# Side-chain swaps in a minibinder against ribosomal-protein-S18p-alanine acetyltransferase

The target was ribosomal-protein-S18p-alanine acetyltransferase from Hyphomicrobiales.

Target sequence: MIFDRLWRPPSDAHVIPLRPDHARAMAALHAEAFARPWSAADLEAMTIDPMIVGDGLFLGRDRQPSGFALSRAVLDEAEILTVVIARRHHGKGFGKTLLAAHLGRVMARGVTDIFLEVEEGNRPAIALYEAFDFLHTGRRESYYVKTDGRRVAAQLMRRSSS

Starting binder sequence: MSEKMKELVAVGLERVAELLRKQPDVKRFVPFILPDPEDDTVTVYVTLFFEGDEDDYMFVELGEVTEEDLQ

Structure prediction before any mutation:
């Protein structure tokens, strides 16, 4: 019996597991989004870490990602470490596509509880997580450092499945 | 949630149900039904898990539901 799976990519976007050779592009994307970016060496190590689920968003025939997500999964819990979309591609639904695919892979590990921390005032990210049924569970004051030196709080969010 | 949005969500859920009926080996599934009230659309994804190890899954994009899909 030939197995037949339904797959229909939207336009040019697809989500593929990250590999070590994506690390330089990941570092560039992370540096665009965060004041304290992660190094390419650290990101490379994450792509081969068995506890890390890493997914990249690729457009067209690009060999390097235009966005990526990383989570650490241990037993039945996972923490989303980062979700990044290239700034020029914001507002096009790519965050939804990336996160939907990424959460599916995280849950394939047997994960039932997913948590994260997100900068307070990052309304697009918070709205994205709320759309995926993440709930606010707390707040950590003075957690993030902005490029101008200000410190802002983190929102703690959690999603549980049953 | 507006009455129109409830109808769009219902169509999205029906698409998930249709997919499940075609996949006899599904052990578990996780649907994502993502309303957008500003655009009057619902985006639908589902991840299907099959009996076996954690690598036996399929991510399916079921597309957008719009007003055109209501009847």
């Amino acid at each position: 019996m030939i197995f037949d799976r339904l797959w229909r990519p939207p336009s040019d976007a697809h989500v593929i597991p990250l590999r070590p050779d994506h690390a330089r592009a990941m570092a560039a994307l992370h540096a665009e989004a965060f004041a304290r970016p992660w190094s390419a060496a650290d990101l490379e190590a994450m792509t081969i870490d068995p506890m890390i689920v890493g997914d990249g968003l690729f457009l067209g025939r690009d060999r390097q990602p235009s966005g990526f997500a990383l989570s650490r999964a241990v037993l039945d819990e996972a923490e989303i470490l980062t979700v990044v979309i290239a700034r020029r591609h914001h507002g096009k639904g790519f965050g939804k596509t990336l996160l939907a695919a990424h959460l599916g892979r995280v849950m394939a590990r047997g994960v039932t509880d997913i948590f994260l921390e997100v900068e307070e005032g990052n309304r697009p990210a918070i709205a994205l997580y709320e759309a995926f049924d993440f709930l606010h569970t707390g707040r950590r004051e003075s957690y993030y450092v902005k490029t101008d030196g200000r410190r802002v709080a983190a929102q703690l969010m959690r999603r549980s499945s049953s | 949630m507006s009455e129109k949005m409830k109808e769009l969500v219902a169509v999205g859920l029906e698409r998930v149900a249709e997919l499940l009926r075609k996949q006899p080996d599904v052990k578990r599934f996780v649907p994502f039904i993502l309303p957008d009230p500003e655009d009057d659309t619902v985006t639908v994804y589902v991840t299907l898990f099959f009996e076996g190890d954690e690598d036996d899954y399929m991510f399916v994009e079921l597309g957008e539901v719009t007003e055109e899909d209501l009847q």

All structures and outcomes below were computed, by predicting each complex and assessing its interface, and none was measured.

## 1. Positions 8 and 41

The starting binder received L to K at position 8, in its helix, and T to V at position 41, in its second strand. Neither original residue touched the target consistently. The modelled interface improved, making this variant the incumbent, the best design so far. The new side chains also lacked stable contacts, but the binder shifted and its R28 hydrogen-bonded to the backbone of target A108. The benefit was probably indirect and could not be assigned to either swap.

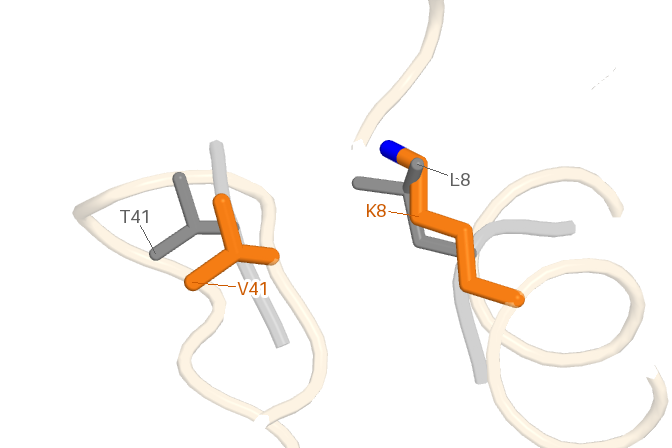
L to K at position 8 and T to V at position 41, with old side chains gray and new ones orange; target residues, blue in other close-ups, are too distant to appear. These views use one predicted model apiece and draw its polar contacts as dashes; a bond that most other predictions lack is treated as absent in the text.

## 2. Position 28

R to K at position 28 changed a first-strand residue that lay against target A108 and hydrogen-bonded to its backbone. Predicted affinity was higher, and the swap was kept. Lysine preserved both interactions and the positive charge, so the contacts did not explain the gain.

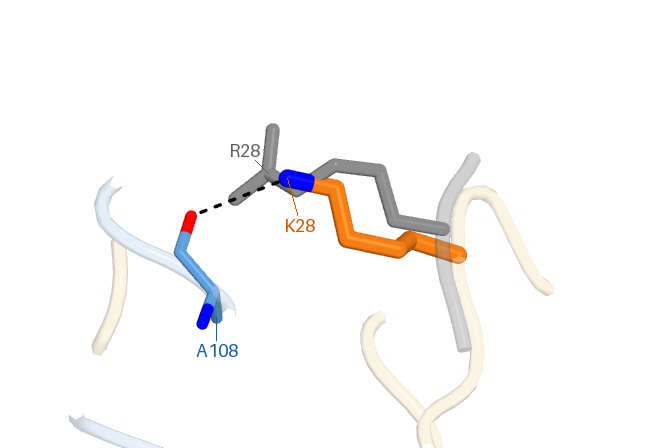
R to K at position 28, beside target A108.

## 3. Position 58

M to R at position 58 replaced a third-strand residue with no persistent target partner. Predicted binding was essentially unchanged, and the incumbent stayed. The arginine found no partner either, which probably explained the tolerance, although binder E54 gained contact with target R109.

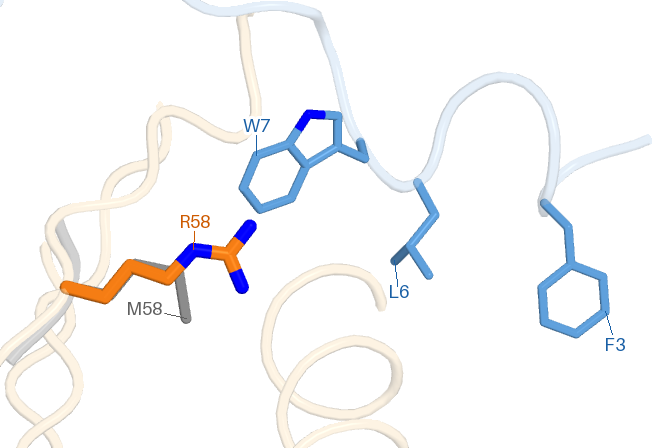
M to R at position 58, with target F3, L6 and W7.

## 4. Positions 54 and 57

This variant combined E to D at position 54, a loop site salt-bridged to target R109, with Y to H at position 57, a third-strand site resting on target R105. Predicted affinity remained similar, and neither swap was retained. The shorter D54 lost the bridge, while H57 touched target P17 as well as R105. Either the bridge mattered little or the swaps offset each other.

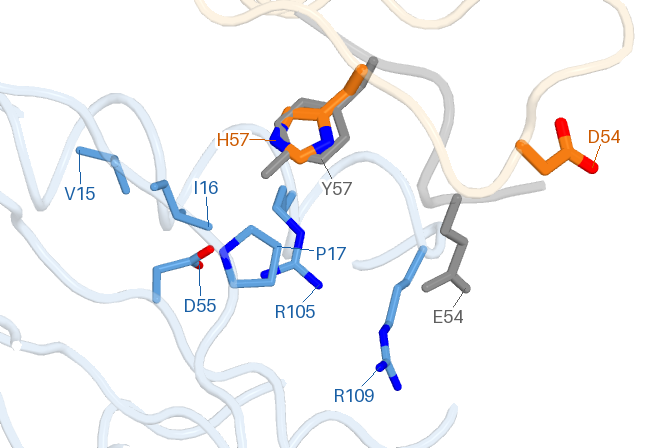
Y to H at position 57 and E to D at position 54, with target residues including P17, R105 and R109.

## 5. Positions 30, 54 and 58

The swaps were V to A at position 30, E to R at position 54 and M to F at position 58. First-strand V30 had covered target G104 and M107, E54 had paired with target R109, and M58 had no regular contact. The variant was predicted to bind far worse and was discarded.

A30 only grazed target M107, R54 brought positive charge beside target R109, and binder K28 lost its backbone hydrogen bond. New contacts from binder F58 and V60 to target F3 did not compensate. Lost hydrophobic packing and charge repulsion were both plausible causes.

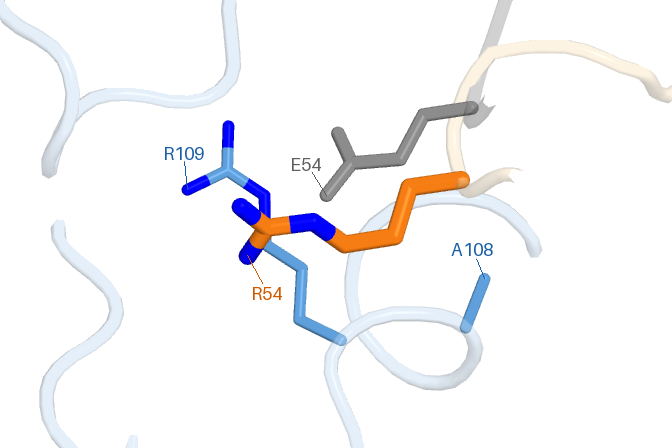
E to R at position 54, with target A108 and R109.

## 6. Positions 50 and 59

F to L at position 50 altered a loop residue without lasting target contact, and F to L at position 59 removed a third-strand ring lying on target A100 and A101. The modelled interface deteriorated, so the incumbent stood.

L59 reached both alanines and target T97. Binder L34 and T43 lost contact with target K96, although binder D36 formed a salt bridge to it. A flat ring may cover the small alanines better than a branched chain, but an effect of position 50 could not be excluded.

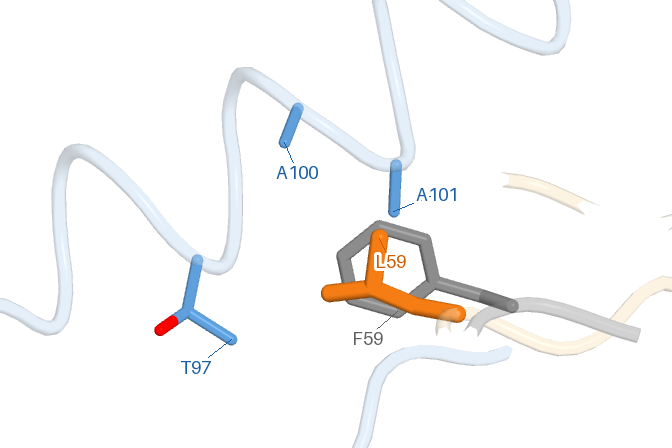
F to L at position 59, with target T97, A100 and A101.

## 7. Positions 43 and 61

T to S at position 43 was paired with E to N at position 61. Second-strand T43 had leaned on target K96, while third-strand E61 had brushed target W7, P9, A13 and T97. The pair was predicted to stabilize the complex and was carried forward.

S43 hydrogen-bonded to target K96, which also gained a salt bridge from binder D36, and N61 lightly touched target R8 and T97. Better polar pairing around the lysine was a likely contributor, though neither swap was tested alone.

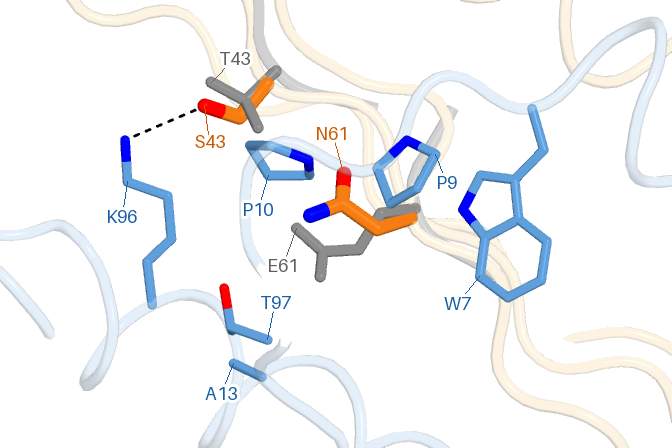
E to N at position 61 and T to S at position 43, with target residues including W7, P9, K96 and T97.

## 8. Positions 54 and 61

E to D at position 54 shortened the salt-bridge partner of target R109, and N to F at position 61 replaced a residue that skimmed target R8 and T97. Predicted affinity was lower, and both swaps were dropped. D54 no longer held the target, while F61 settled against target P10. The missing bridge or the bulky ring could have been responsible, although variant 4 had tolerated the same aspartate.

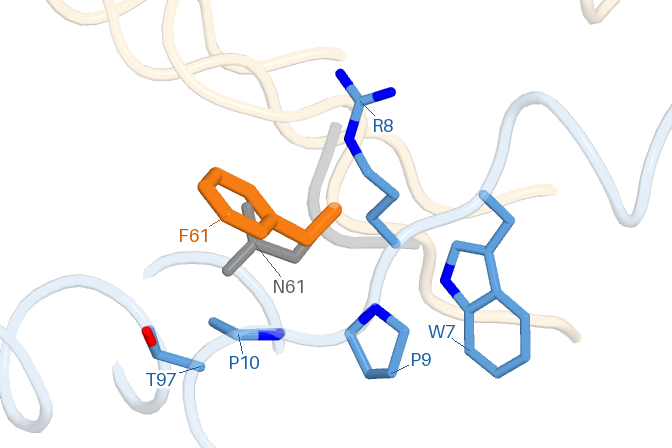
N to F at position 61, with target W7, R8, P9, P10 and T97.

## 9. Position 32

F to L at position 32 changed a first-strand residue seated against target A100, L103 and F132. Predicted binding was sharply reduced, and the incumbent was retained.

Leucine touched target A100 and M107 but no longer L103 or F132. The binder shifted, losing the links from its L34 and D36 to target K96 and the hydrogen bond from its Y45 to target T97. The phenyl ring probably filled this hydrophobic patch in a way that also aligned neighboring contacts.

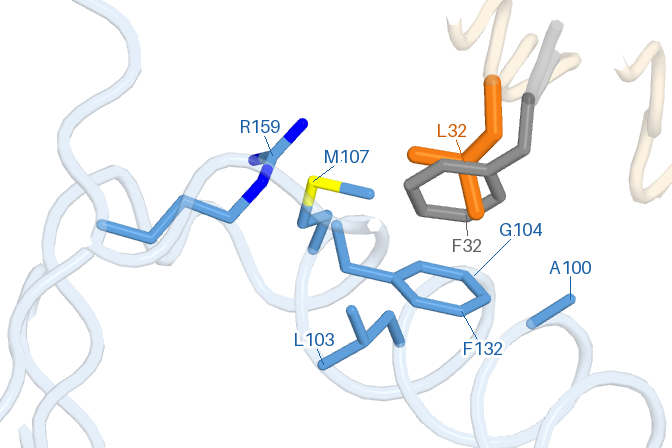
F to L at position 32, with target residues including A100, L103, M107 and F132.

## 10. Positions 22, 45 and 58

This variant carried K to L at position 22, Y to M at position 45 and M to Q at position 58. Only second-strand Y45 had engaged the target steadily, lying across K96, T97 and A100 and hydrogen-bonding to T97. The modelled interface deteriorated greatly, and nothing was kept.

M45 retained target K96 and A100 but lost T97, helical L22 met target F3, and Q58 stayed unengaged. Removal of the tyrosine's ring and hydroxyl was the likeliest cause, though it was not isolated.

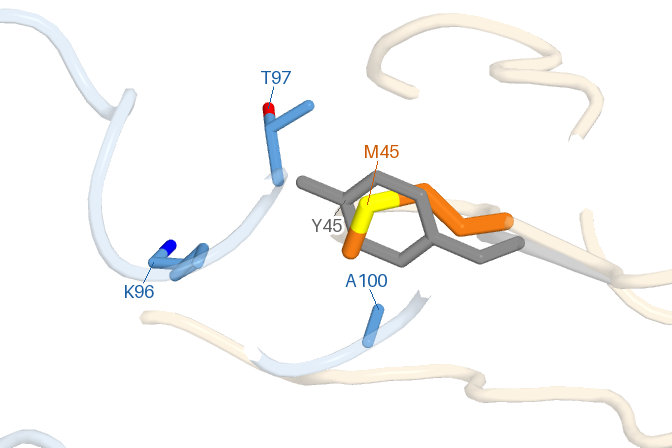
Y to M at position 45, with target K96, T97 and A100.

## 11. Position 32

F to M at position 32 put a flexible chain in place of the ring contacting target A100, L103 and F132. The swap was predicted to destabilize the complex severely and was rejected. Methionine reached only target L103 and M107, and binder D36 and Y45 again lost their polar links. As with leucine, hydrophobicity without the ring's shape appeared insufficient.

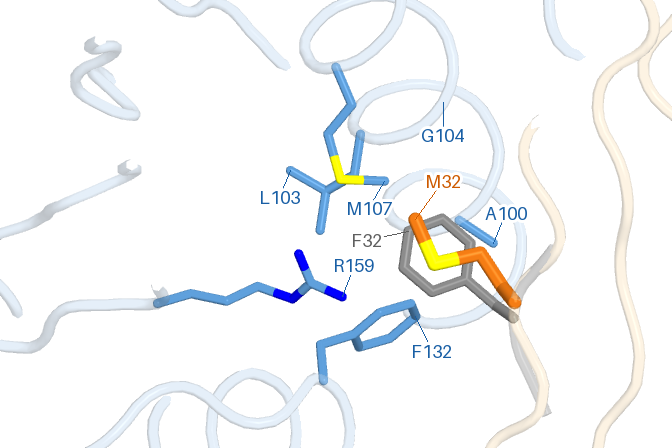
F to M at position 32, with target residues including A100, L103, M107 and F132.

## 12. Positions 32 and 61

F to Y at position 32 accompanied N to Y at position 61. F32 had occupied the target patch of A100, L103 and F132, and N61 had made glancing contact with target R8 and T97. Predicted affinity was far lower, leaving the incumbent in place. The binder could not be positioned reliably, so its new contacts were unknown. A hydroxyl may have been unwelcome in the nonpolar patch, but the ring at position 61 could also have contributed.

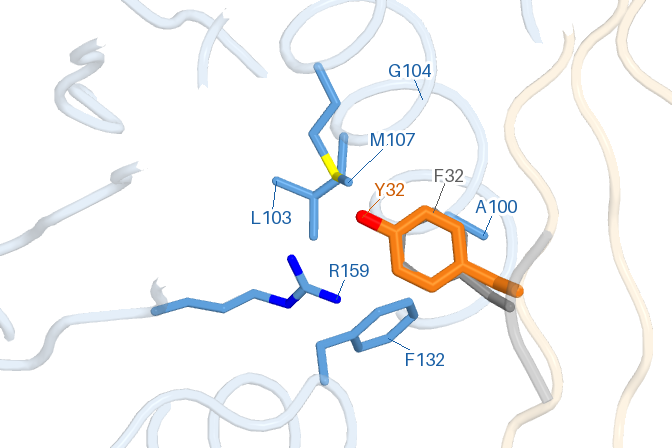
F to Y at position 32, with target residues including A100, L103 and F132.

## 13. Positions 15 and 62

R to N at position 15, in the helix, and L to S at position 62, in the third strand, changed residues lacking consistent target contacts. The variant was predicted to bind worse and was set aside. N15 met target L6 and S62 grazed target R8, while binder Y45 lost its hydrogen bond to target T97. This suggested an indirect disturbance of the binding face.

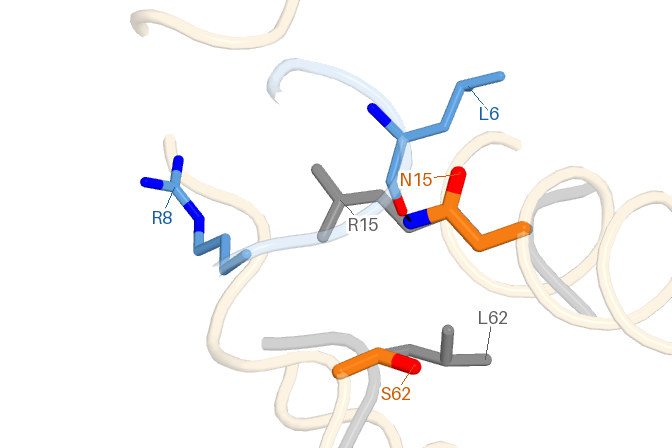
L to S at position 62 and R to N at position 15, with target L6 and R8.

## 14. Positions 43, 45 and 47

The second strand received S to Q at position 43, Y to L at position 45 and T to F at position 47. S43 had hydrogen-bonded to target K96, Y45 had spanned target K96, T97 and A100 with a hydrogen bond to T97, and T47 had skimmed target A100 and G104. Predicted binding was greatly reduced, and the swaps were discarded. No dependable arrangement of the complex emerged. Lost hydroxyls or crowding by F47 against the target helix were possible explanations.

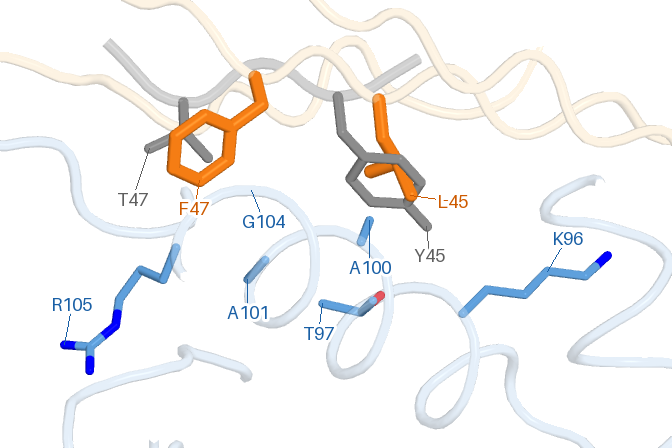
Y to L at position 45 and T to F at position 47, with target residues including K96, T97, A100 and G104.

## 15. Positions 13, 53 and 54

L to K at position 13, in the helix, joined the loop swaps D to G at position 53 and E to D at position 54. Of the old residues, only E54 had a steady partner, through its salt bridge to target R109. Predicted binding was improved, and the variant became the incumbent.

K13 and G53 made no lasting contacts, D54 only brushed target A108 and R109, and binder K28 gained packing against A108. The bridge was therefore dispensable here. Glycine may have relaxed the loop, but the contacts did not clearly account for the gain.

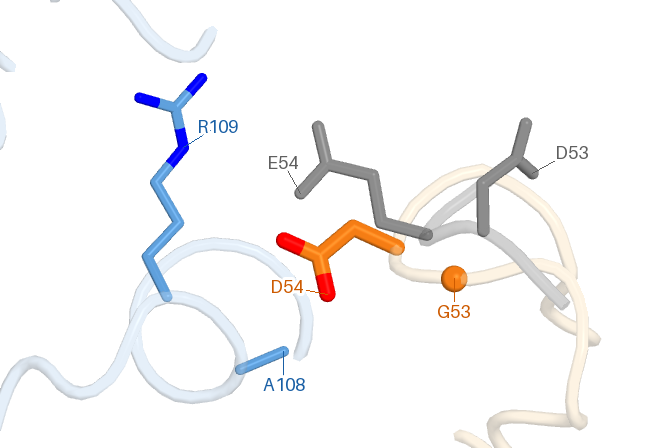
E to D at position 54 and D to G at position 53, with target A108 and R109.

## 16. Positions 14 and 40

E to A at position 14, in the helix, and D to E at position 40, in the second strand, altered residues with no regular target partner. Predicted affinity was about the same, and the incumbent remained. Neither replacement engaged the target, consistent with both sites lying outside the interface.

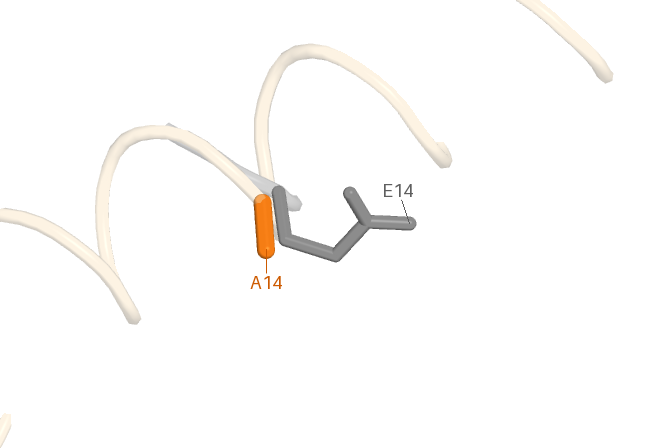
E to A at position 14, with no target residue near enough to draw.

## The resulting design

Variant 15 was the best overall, with a confidently modelled interface and far better predicted binding than the start. It combined the swaps of variants 1, 2, 7 and 15, giving binder K8, K13, K28, V41, S43, G53, D54 and N61.

Final binder sequence: MSEKMKEKVAVGKERVAELLRKQPDVKKFVPFILPDPEDDVVSVYVTLFFEGGDDDYMFVNLGEVTEEDLQ

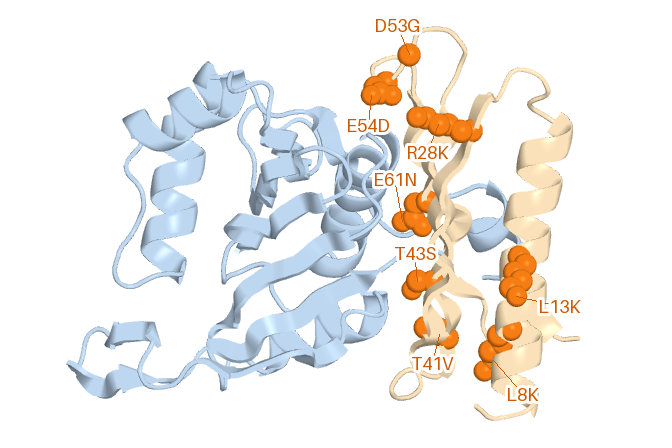
The final complex, with the target pale blue, the binder pale orange and side chains that differ from the start as orange spheres.

## What the predictions favored

The predictions favored a binder sheet laid across the target helix running from K96 to R109. The clearest preference was phenylalanine at binder position 32, against target A100, L103, M107 and F132. Around it, the best design kept hydrophobic V30 on target G104 and M107, L34 on K96 and F132, F49 on A108, Y57 on R105, and F59 on T97, A100 and A101.

Polar contacts bordered this core. The favored binder had lysine at position 28 for the backbone of target A108, serine at 43 and aspartate at 36 for target K96, and tyrosine at 45 for target T97. A salt bridge to target R109 was optional.

The predictions most clearly disfavored leucine or methionine at binder position 32. Less certainly, because the swaps came in groups, they argued against tyrosine there, smaller side chains at 30 or 59, nonaromatic replacements at 45, bulky rings at 47 or 61, and positive charge at 54 beside target R109.